Engineer: The target is a Uma2 family endonuclease from Eubacteriales: MSTAVDYKHYREEIIDGKVYYMSPSANPIHGRIIGNVYYVFKSYLKGKTCQVFTDTIDVYLDDKKEDRVIPDVSVLCNKDCFTNRGYEGVPSLVVEVLSPTSVSRDRKIKFNLYEKYGVKEYWIIDPVNKVLEQYVLIDGKYSLEGIFVKLEEYDKERINENEISEFKSSFKTSIFDELVVAVDDIFE

The starting binder is this nanobody, numbered sequentially: DVQLVESGGGVVQPGGSLRLSCVASGYSIEDMYMGWYRQAPGKEREKVAHISSYGVTNYADSAKGRFTISRDESKNTVYLQMNSLRPEDTAAYYCRAIAIFLSGIYWGQGTLVTVSS

Co-folded model of the target and the binder:
């Protein structure tokens, strides 16, 4: 009937005490975008107190260890939250790069989780359509601050140049006043 | 292939209401960033309202407090409820989608809204 899946090599996340197995990404574009995002923050954060990590760090959002995530990229700004097992606290900014196997239910669960714990900024990146959605926490709720699209040459032919702000070439985070993020640098 | 079909436009008097519908096919709206745009004759197409695949809404200043974007996943449909309509709301209204993991931006053919005394 159904074939059991061997999850030994999957990333394990725990959300509301339930285990979620995140499939490994085989897509090189997924990993390249993670690396590009990491580089943008790492370059900016040199000599500063916040640190940026890729998916090599566990983030424990609650004291009961019922909400543990492994974000694709996280900006972690409280030095007292680093332990020998990961980061025990709420990241300032989280980035998730979608994979083709992402299901909308699991994405909604993750979105609500970061909102609930007060992650101040959340980026959701579609590597295929080259879209970055920037959510900023305002009064406990995510506001869609921006949507940024890297246009390919053939897309430019299909899109009226009078169309709006999601075609901006750069933007700022809500957490770093001096960092300007170029859309092309994310999708390089 | 993604297709978007708008409906619900018409002629109304100032202060009236209309509800626009955009039925999507070929892809689930649960995986789409969707919005309404409008273009008055001789003017640039402009944002009216957006709704993300996560249900987060964003409105142009001209629409805030009067228009509400919503969706019904079971009907694969996005709505724009327009209240307190003004003559300056007269335009062709277009549904737009960006579908997660599909290249490109998809537009409907538009539906005309005329607000006249």
């Amino acid at each position: 009937m159904s074939t059991a899946v061997d999850y030994k090599h999957y990333r394990e996340e725990i959300i509301d005490g339930k285990v979620y197995y995140m499939s490994p990404s085989a897509n090189p574009i997924h990993g390249r975008i993670i690396g590009n995002v990491y580089y943008v923050f790492k370059s900016y954060l040199k000599g500063k107190t916040c640190q940026v990590f890729t998916d090599t760090i566990d983030v424990y959002l609650d004291d009961k260890k019922e909400d543990r995530v492994i974000p694709d990229v996280s900006v972690l700004c409280n030095k007292d939250c680093f332990t020998n097992r990961g980061y025990e606290g709420v990241p300032s900014l989280v980035v998730e790069v979608l994979s083709p196997t992402s299901v909308s239910r699991d994405r909604k669960i993750k979105f609500n989780l970061y909102e609930k714990y007060g992650v101040k900024e959340y980026w959701i990146i579609d590597p295929v359509n080259k879209v970055l959605e920037q959510y900023v926490l305002i009064d406990g709720k995510y506001s869609l601050e921006g949507i940024f699209v890297k246009l390919e040459e053939y897309d430019k032919e299909r899109i009226n140049e009078n169309e709006i702000s999601e075609f901006k070439s750069s933007f700022k985070t809500s957490i770093f006043d001096e960092l300007v993020v170029a859309v092309d640098d994310i999708f390089e | 292939d993604v297709q978007l079909v708008e409906s619900g436009g018409g002629v109304v008097q100032p202060g009236g209401s209309l509800r626009l519908s955009c039925v999507a096919s070929g892809y689930s709206i649960e995986d789409m960033y969707m919005g309404w745009y409008r273009q008055a004759p001789g003017k640039e197409r402009e944002k009216v309202a957006h709704i993300s695949s996560y249900g987060v809404t964003n409105y142009a200043d001209s629409a805030k407090g009067r228009f509400t974007i919503s969706r019904d996943e079971s009907k694969n449909t996005v709505y724009l409820q327009m209240n307190s309509l003004r003559p300056e709301d007269t335009a062709a209204y277009y549904c737009r989608a960006i579908a997660i993991f599909l290249s490109g931006i998809y537009w409907g053919q538009g539906t005309l809204v005329t607000v006249s005394s």

Analyst: Every structure and binding effect here is computed, not measured.

Engineer: Does alanine in place of the binder's Ile100 improve predicted binding, or is it a liability?

Analyst: It's a predicted liability. Ile100, in CDR3, rests against the target's Leu98, and the variant has no reliable placement on the target. Alanine's methyl is probably too short to keep that hydrophobic contact.

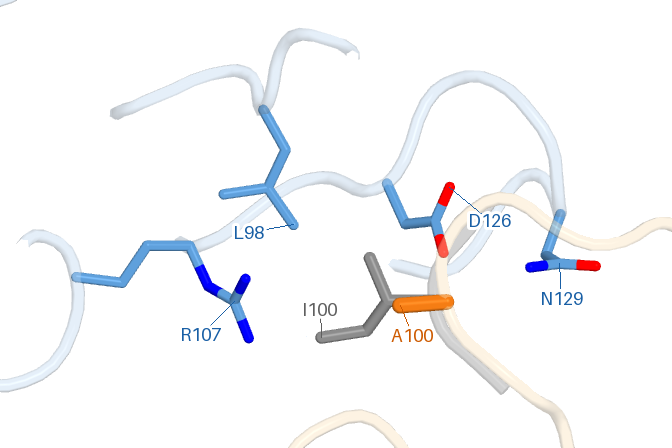
Alanine in place of Ile100 near the target's Leu98 and Asp126, with the old side chain gray, the new one orange and target residues blue. The close-ups each come from a single predicted structure, whose polar contacts are dashed; only those that persist from model to model count as bonds in the text.

Engineer: Gain, loss or no change from glutamate in place of Asp31, in CDR1?

Analyst: A predicted loss. Asp31 forms a salt bridge with the target's Arg107, and with glutamate the complex becomes uncertain. The charge is the same, so the extra methylene may misplace the carboxylate.

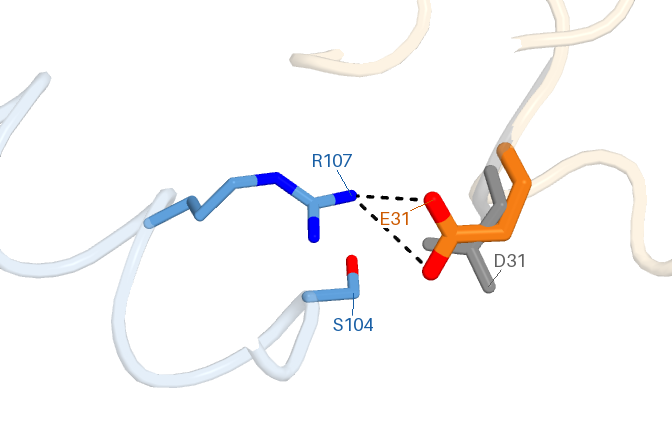
Glutamate in place of Asp31, beside the target's Ser104 and Arg107.

Engineer: What's the likely effect of tyrosine in place of the binder's Ile98?

Analyst: Likely a large loss in binding. This CDR3 isoleucine lies against the target's Asn129, which also hydrogen-bonds to the loop's backbone. No dependable arrangement emerges with tyrosine, whose ring may crowd that close fit.

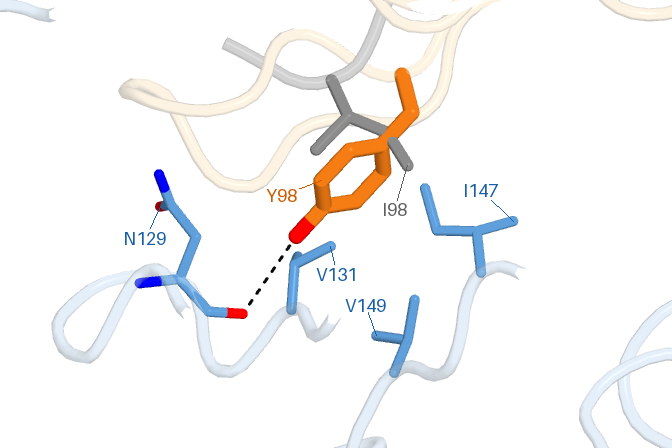
Tyrosine in place of Ile98, near the target's Asn129 and Val131.

Engineer: Does asparagine in place of Val56 compromise binding relative to the baseline, our best design so far?

Analyst: Yes, the prediction says it does. Val56, in CDR2, nestles among the target's Phe111, Tyr135, Ser143 and Leu144. The variant's position is unresolved, plausibly because a polar amide sheds water there without finding good hydrogen-bond partners.

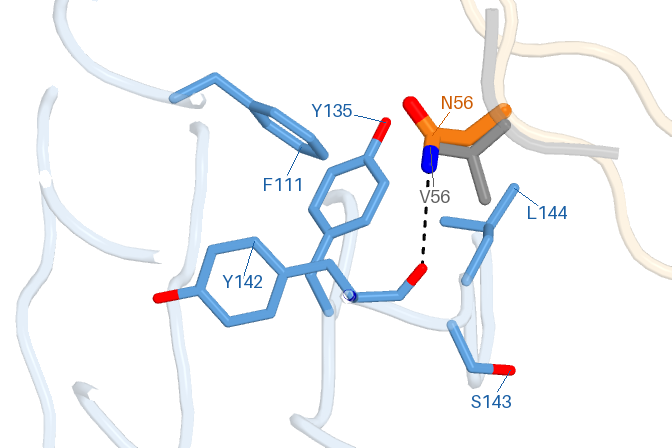
Asparagine in place of Val56, among the target's Phe111, Tyr135 and Leu144.

Engineer: Evaluate the effect on affinity of phenylalanine in place of the binder's Ile29.

Analyst: Predicted affinity decreases. Ile29 has no steady contact with the target, yet the variant can't be placed with confidence. Contacts don't explain this, though a bigger side chain could distort CDR1.

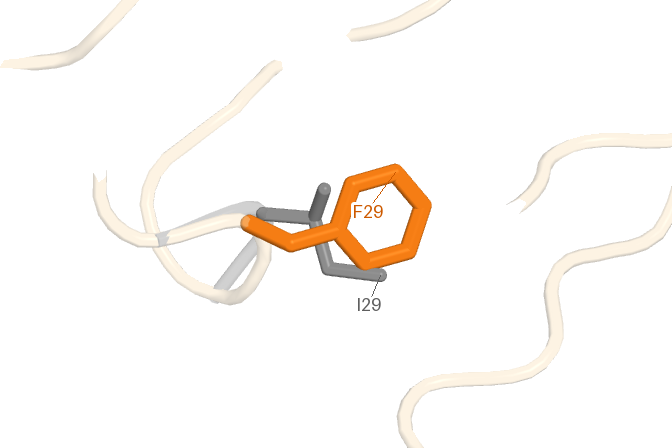
Phenylalanine in place of Ile29, with no target residue close enough to show.

Engineer: Threonine in place of the binder's Ile100: good idea or bad idea for binding?

Analyst: Bad idea; modelled binding drops, and the fit is uncertain. Threonine keeps isoleucine's branching but is shorter and more polar. Together with alanine, it suggests that the target's Leu98 favors a sizeable nonpolar neighbor.

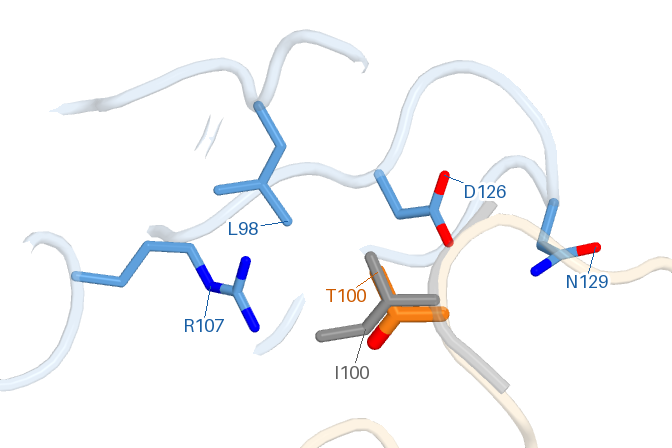
Threonine in place of Ile100, near the target's Leu98 and Asp126.

Engineer: Is valine in place of the binder's Ile98 an improvement or a liability?

Analyst: A liability in the prediction, though milder than tyrosine. Valine removes just one carbon from the side chain touching the target's Asn129, yet no trustworthy complex results. With larger and smaller residues both losing, the site seems sensitive to size.

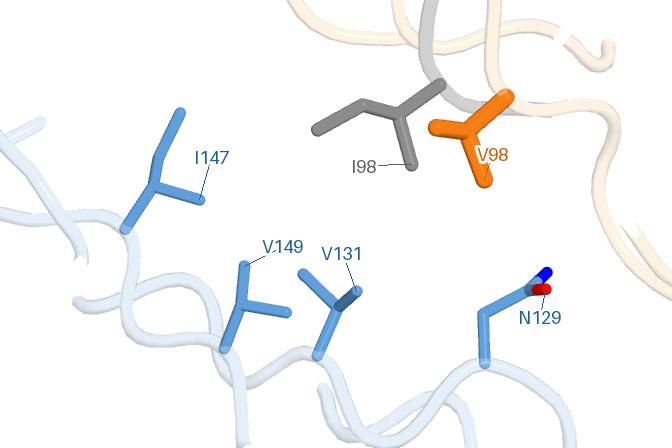
Valine in place of Ile98, near the target's Asn129 and Val131.

Engineer: Gain, loss or no change from leucine in place of Asn58, in CDR2?

Analyst: A predicted gain, and this becomes the baseline. Asn58 hydrogen-bonds to the backbone of the target's Leu144, whereas leucine only grazes Leu144 and Ile147. Elsewhere, the binder's Glu30 gains a hydrogen bond from its backbone to the target's Arg107, and the binder's Tyr33 picks up the target's Asp126 and Val131. The binder's Ile105 and Trp107 lose touch with the target's Ile159 and Glu163, respectively. The benefit may come from this resettling more than from leucine's own light contact.

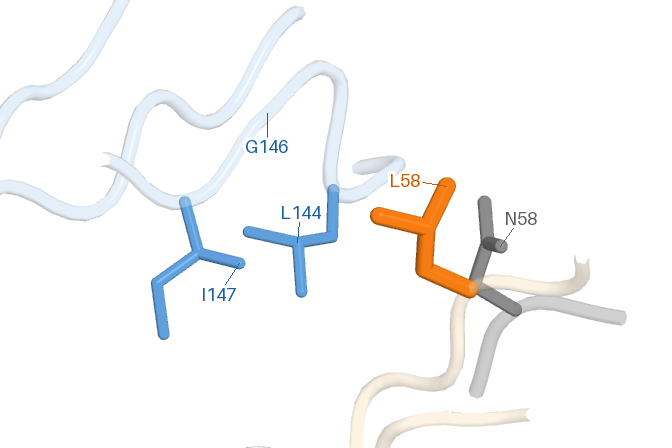
Leucine in place of Asn58, beside the target's Leu144, Gly146 and Ile147.

Engineer: What's the likely effect of arginine in place of Phe101, in CDR3?

Analyst: Likely a large loss in binding. Phe101 fits against the target's Leu98, Ser99, Pro100, Pro127 and Val128. Arginine leaves the binding mode in doubt, presumably because its charge is poorly accommodated by these mostly nonpolar loops.

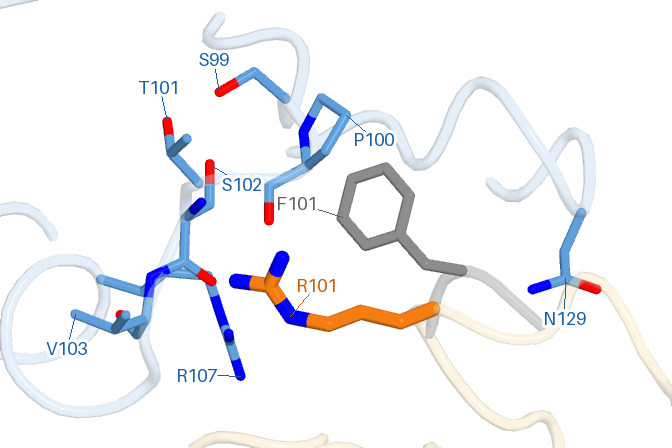
Arginine in place of Phe101, overlaid on the baseline's pose near the target's Ser99, Pro100 and Arg107.

Engineer: Does histidine in place of Glu30, in CDR1, compromise binding relative to the baseline?

Analyst: Yes, computed binding is weaker. In the baseline, Glu30 has a salt bridge to the target's Lys108 and its backbone bond to Arg107. Histidine merely brushes the target's Ser104 and Arg107. The binder's Tyr54 also loses its hydrogen bond to Arg107, and its Phe101 loses the target's Pro127. The negative charge probably helps hold the binder against this basic helix.

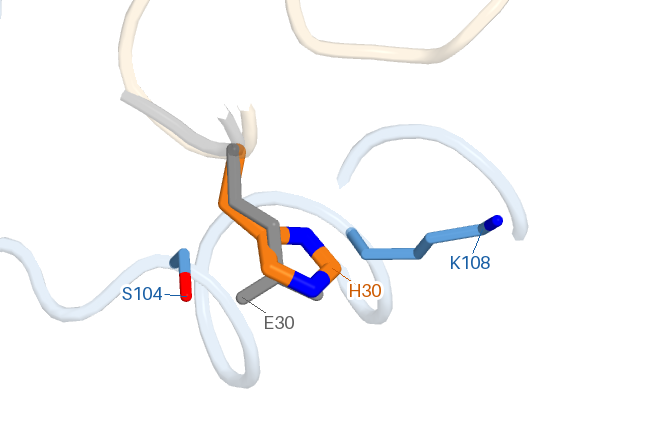
Histidine in place of Glu30, beside the target's Ser104 and Lys108.

Engineer: Evaluate the effect on affinity of aspartate in place of the binder's Ile100.

Analyst: Predicted affinity falls sharply, with no convincing placement. Alanine and threonine already offer the target's Leu98 less hydrophobic surface, and aspartate likely adds the cost of shielding a charge from water.

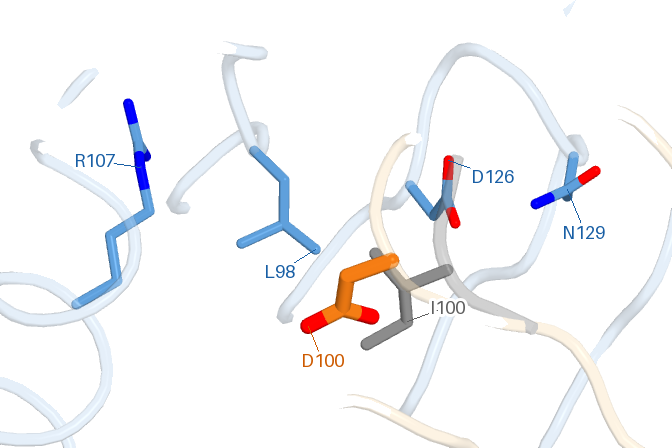
Aspartate in place of Ile100, near the target's Leu98, Arg107 and Asp126.

Engineer: Tryptophan in place of Tyr54, in CDR2: good idea or bad idea?

Analyst: Bad idea; expected binding drops steeply. Tyr54 hydrogen-bonds to the target's Arg107 and sits amid Arg107, Lys108, Phe111, Ile124 and Tyr135. The variant has no well-defined fit. Tryptophan is bulkier and lacks the hydroxyl, and either difference could matter in so enclosed a site.

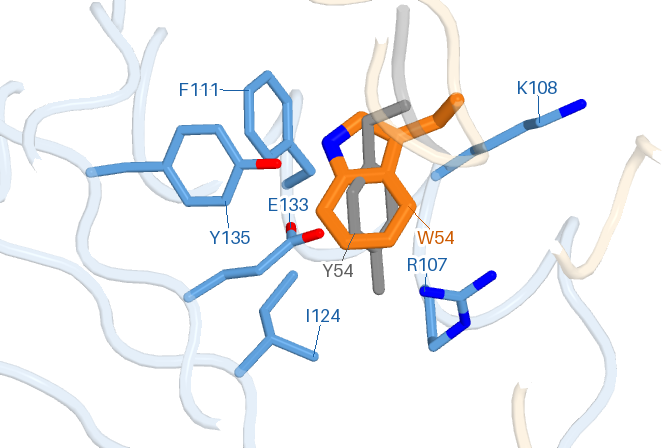
Tryptophan in place of Tyr54, among the target's Arg107, Phe111, Ile124 and Tyr135.

Engineer: Does tryptophan in place of the binder's Asp31 improve binding, or is it a liability?

Analyst: It's a major predicted liability, and the complex is unresolved. Tryptophan cannot form aspartate's salt bridge with the target's Arg107, and it adds bulk. Since glutamate also loses, both charge and short reach appear to matter.

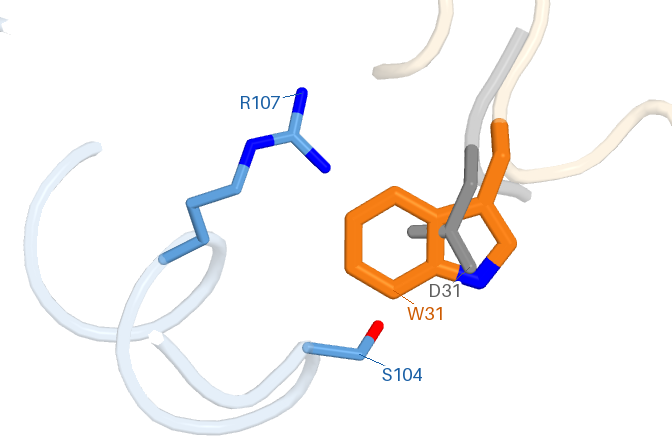
Tryptophan in place of Asp31, beside the target's Ser104 and Arg107.

Engineer: Gain, loss or no change from threonine in place of Tyr33, in CDR1?

Analyst: A large predicted loss. Tyr33 spans the target's Asp126, Val131, Glu133 and Ile147, while the threonine variant can't be reliably positioned. A short, polar side chain may leave the nonpolar part of that surface uncovered.

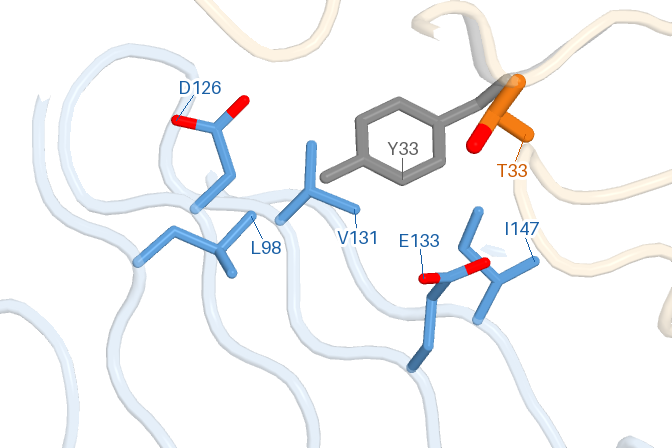
Threonine in place of Tyr33, overlaid on the baseline's pose near the target's Val131, Glu133 and Ile147.

Engineer: What's the likely effect of leucine in place of that same Tyr33?

Analyst: Likely a gain in binding, and it joins Leu58 in the baseline. Of tyrosine's target contacts, leucine keeps only Ile147, while the binder's Ser53 gains a hydrogen bond to the target's Arg107. So the ring is dispensable. Leucine plausibly supplies the hydrophobic reach that threonine lacks, while letting CDR2 settle better.

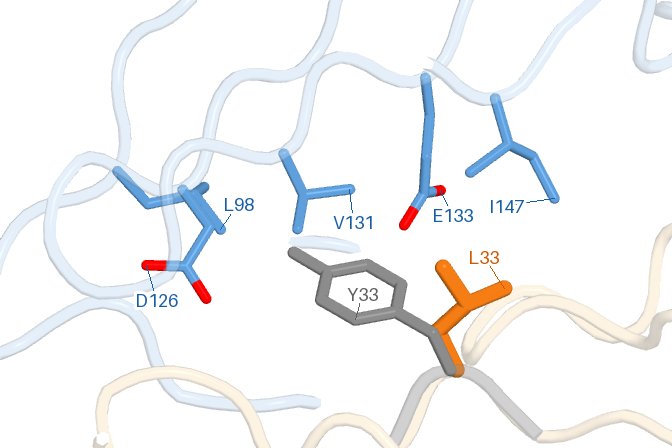
Leucine in place of Tyr33, near the target's Val131, Glu133 and Ile147.

Engineer: Does leucine in place of the binder's Phe101 compromise binding relative to the baseline?

Analyst: No, it's a predicted improvement and is kept. Leucine preserves the contacts with the target's Leu98, Ser99 and Val128, and its backbone still hydrogen-bonds to Asp126. It trades the target's Pro100 for Pro127. Set beside arginine, this suggests the site needs hydrophobicity, with leucine's shape suiting it better than a flat ring.

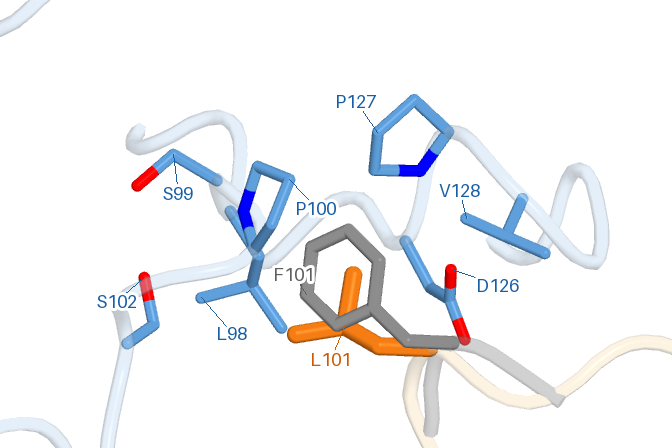
Leucine in place of Phe101, among the target's Leu98, Pro100, Pro127 and Val128.

Engineer: Where does that leave the design?

Analyst: The best design carries three mutations, the leucines at 33, 58 and 101. It is predicted to bind far better than the starting nanobody, with a confidently modelled interface.

Its sequence is: DVQLVESGGGVVQPGGSLRLSCVASGYSIEDMLMGWYRQAPGKEREKVAHISSYGVTLYADSAKGRFTISRDESKNTVYLQMNSLRPEDTAAYYCRAIAILLSGIYWGQGTLVTVSS

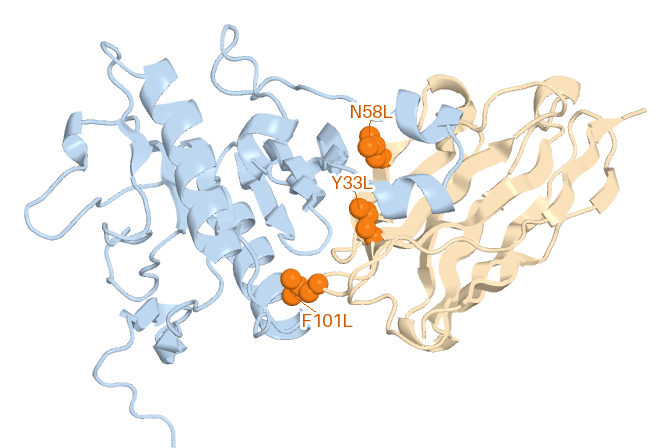
The final complex, with the target pale blue, the binder pale orange and the changed side chains as orange spheres.

Engineer: What does this target want from a binder?

Analyst: The predictions favor acidic residues facing the target's Arg107 and Lys108: a short aspartate at binder position 31, and glutamate over histidine at 30. In CDR2, they favor Tyr54 and a nonpolar Val56 against the target's Phe111 and Tyr135.

Elsewhere, medium-sized aliphatic side chains do best. Leucines at binder positions 33, 58 and 101 meet the target's Ile147, Leu144 and the loops around Leu98 and Val128, respectively. Isoleucine remains preferred at binder positions 29, 98 and 100, although 29 and 100 show no steady target contact in the final model. The CDR3 backbone also holds the target's Asn129 and Asp126 through hydrogen bonds.

The predictions argue against polar or charged replacements at binder positions 33, 56, 100 and 101, bigger rings at 29, 31, 54 and 98, and shortening the isoleucines at 98 and 100.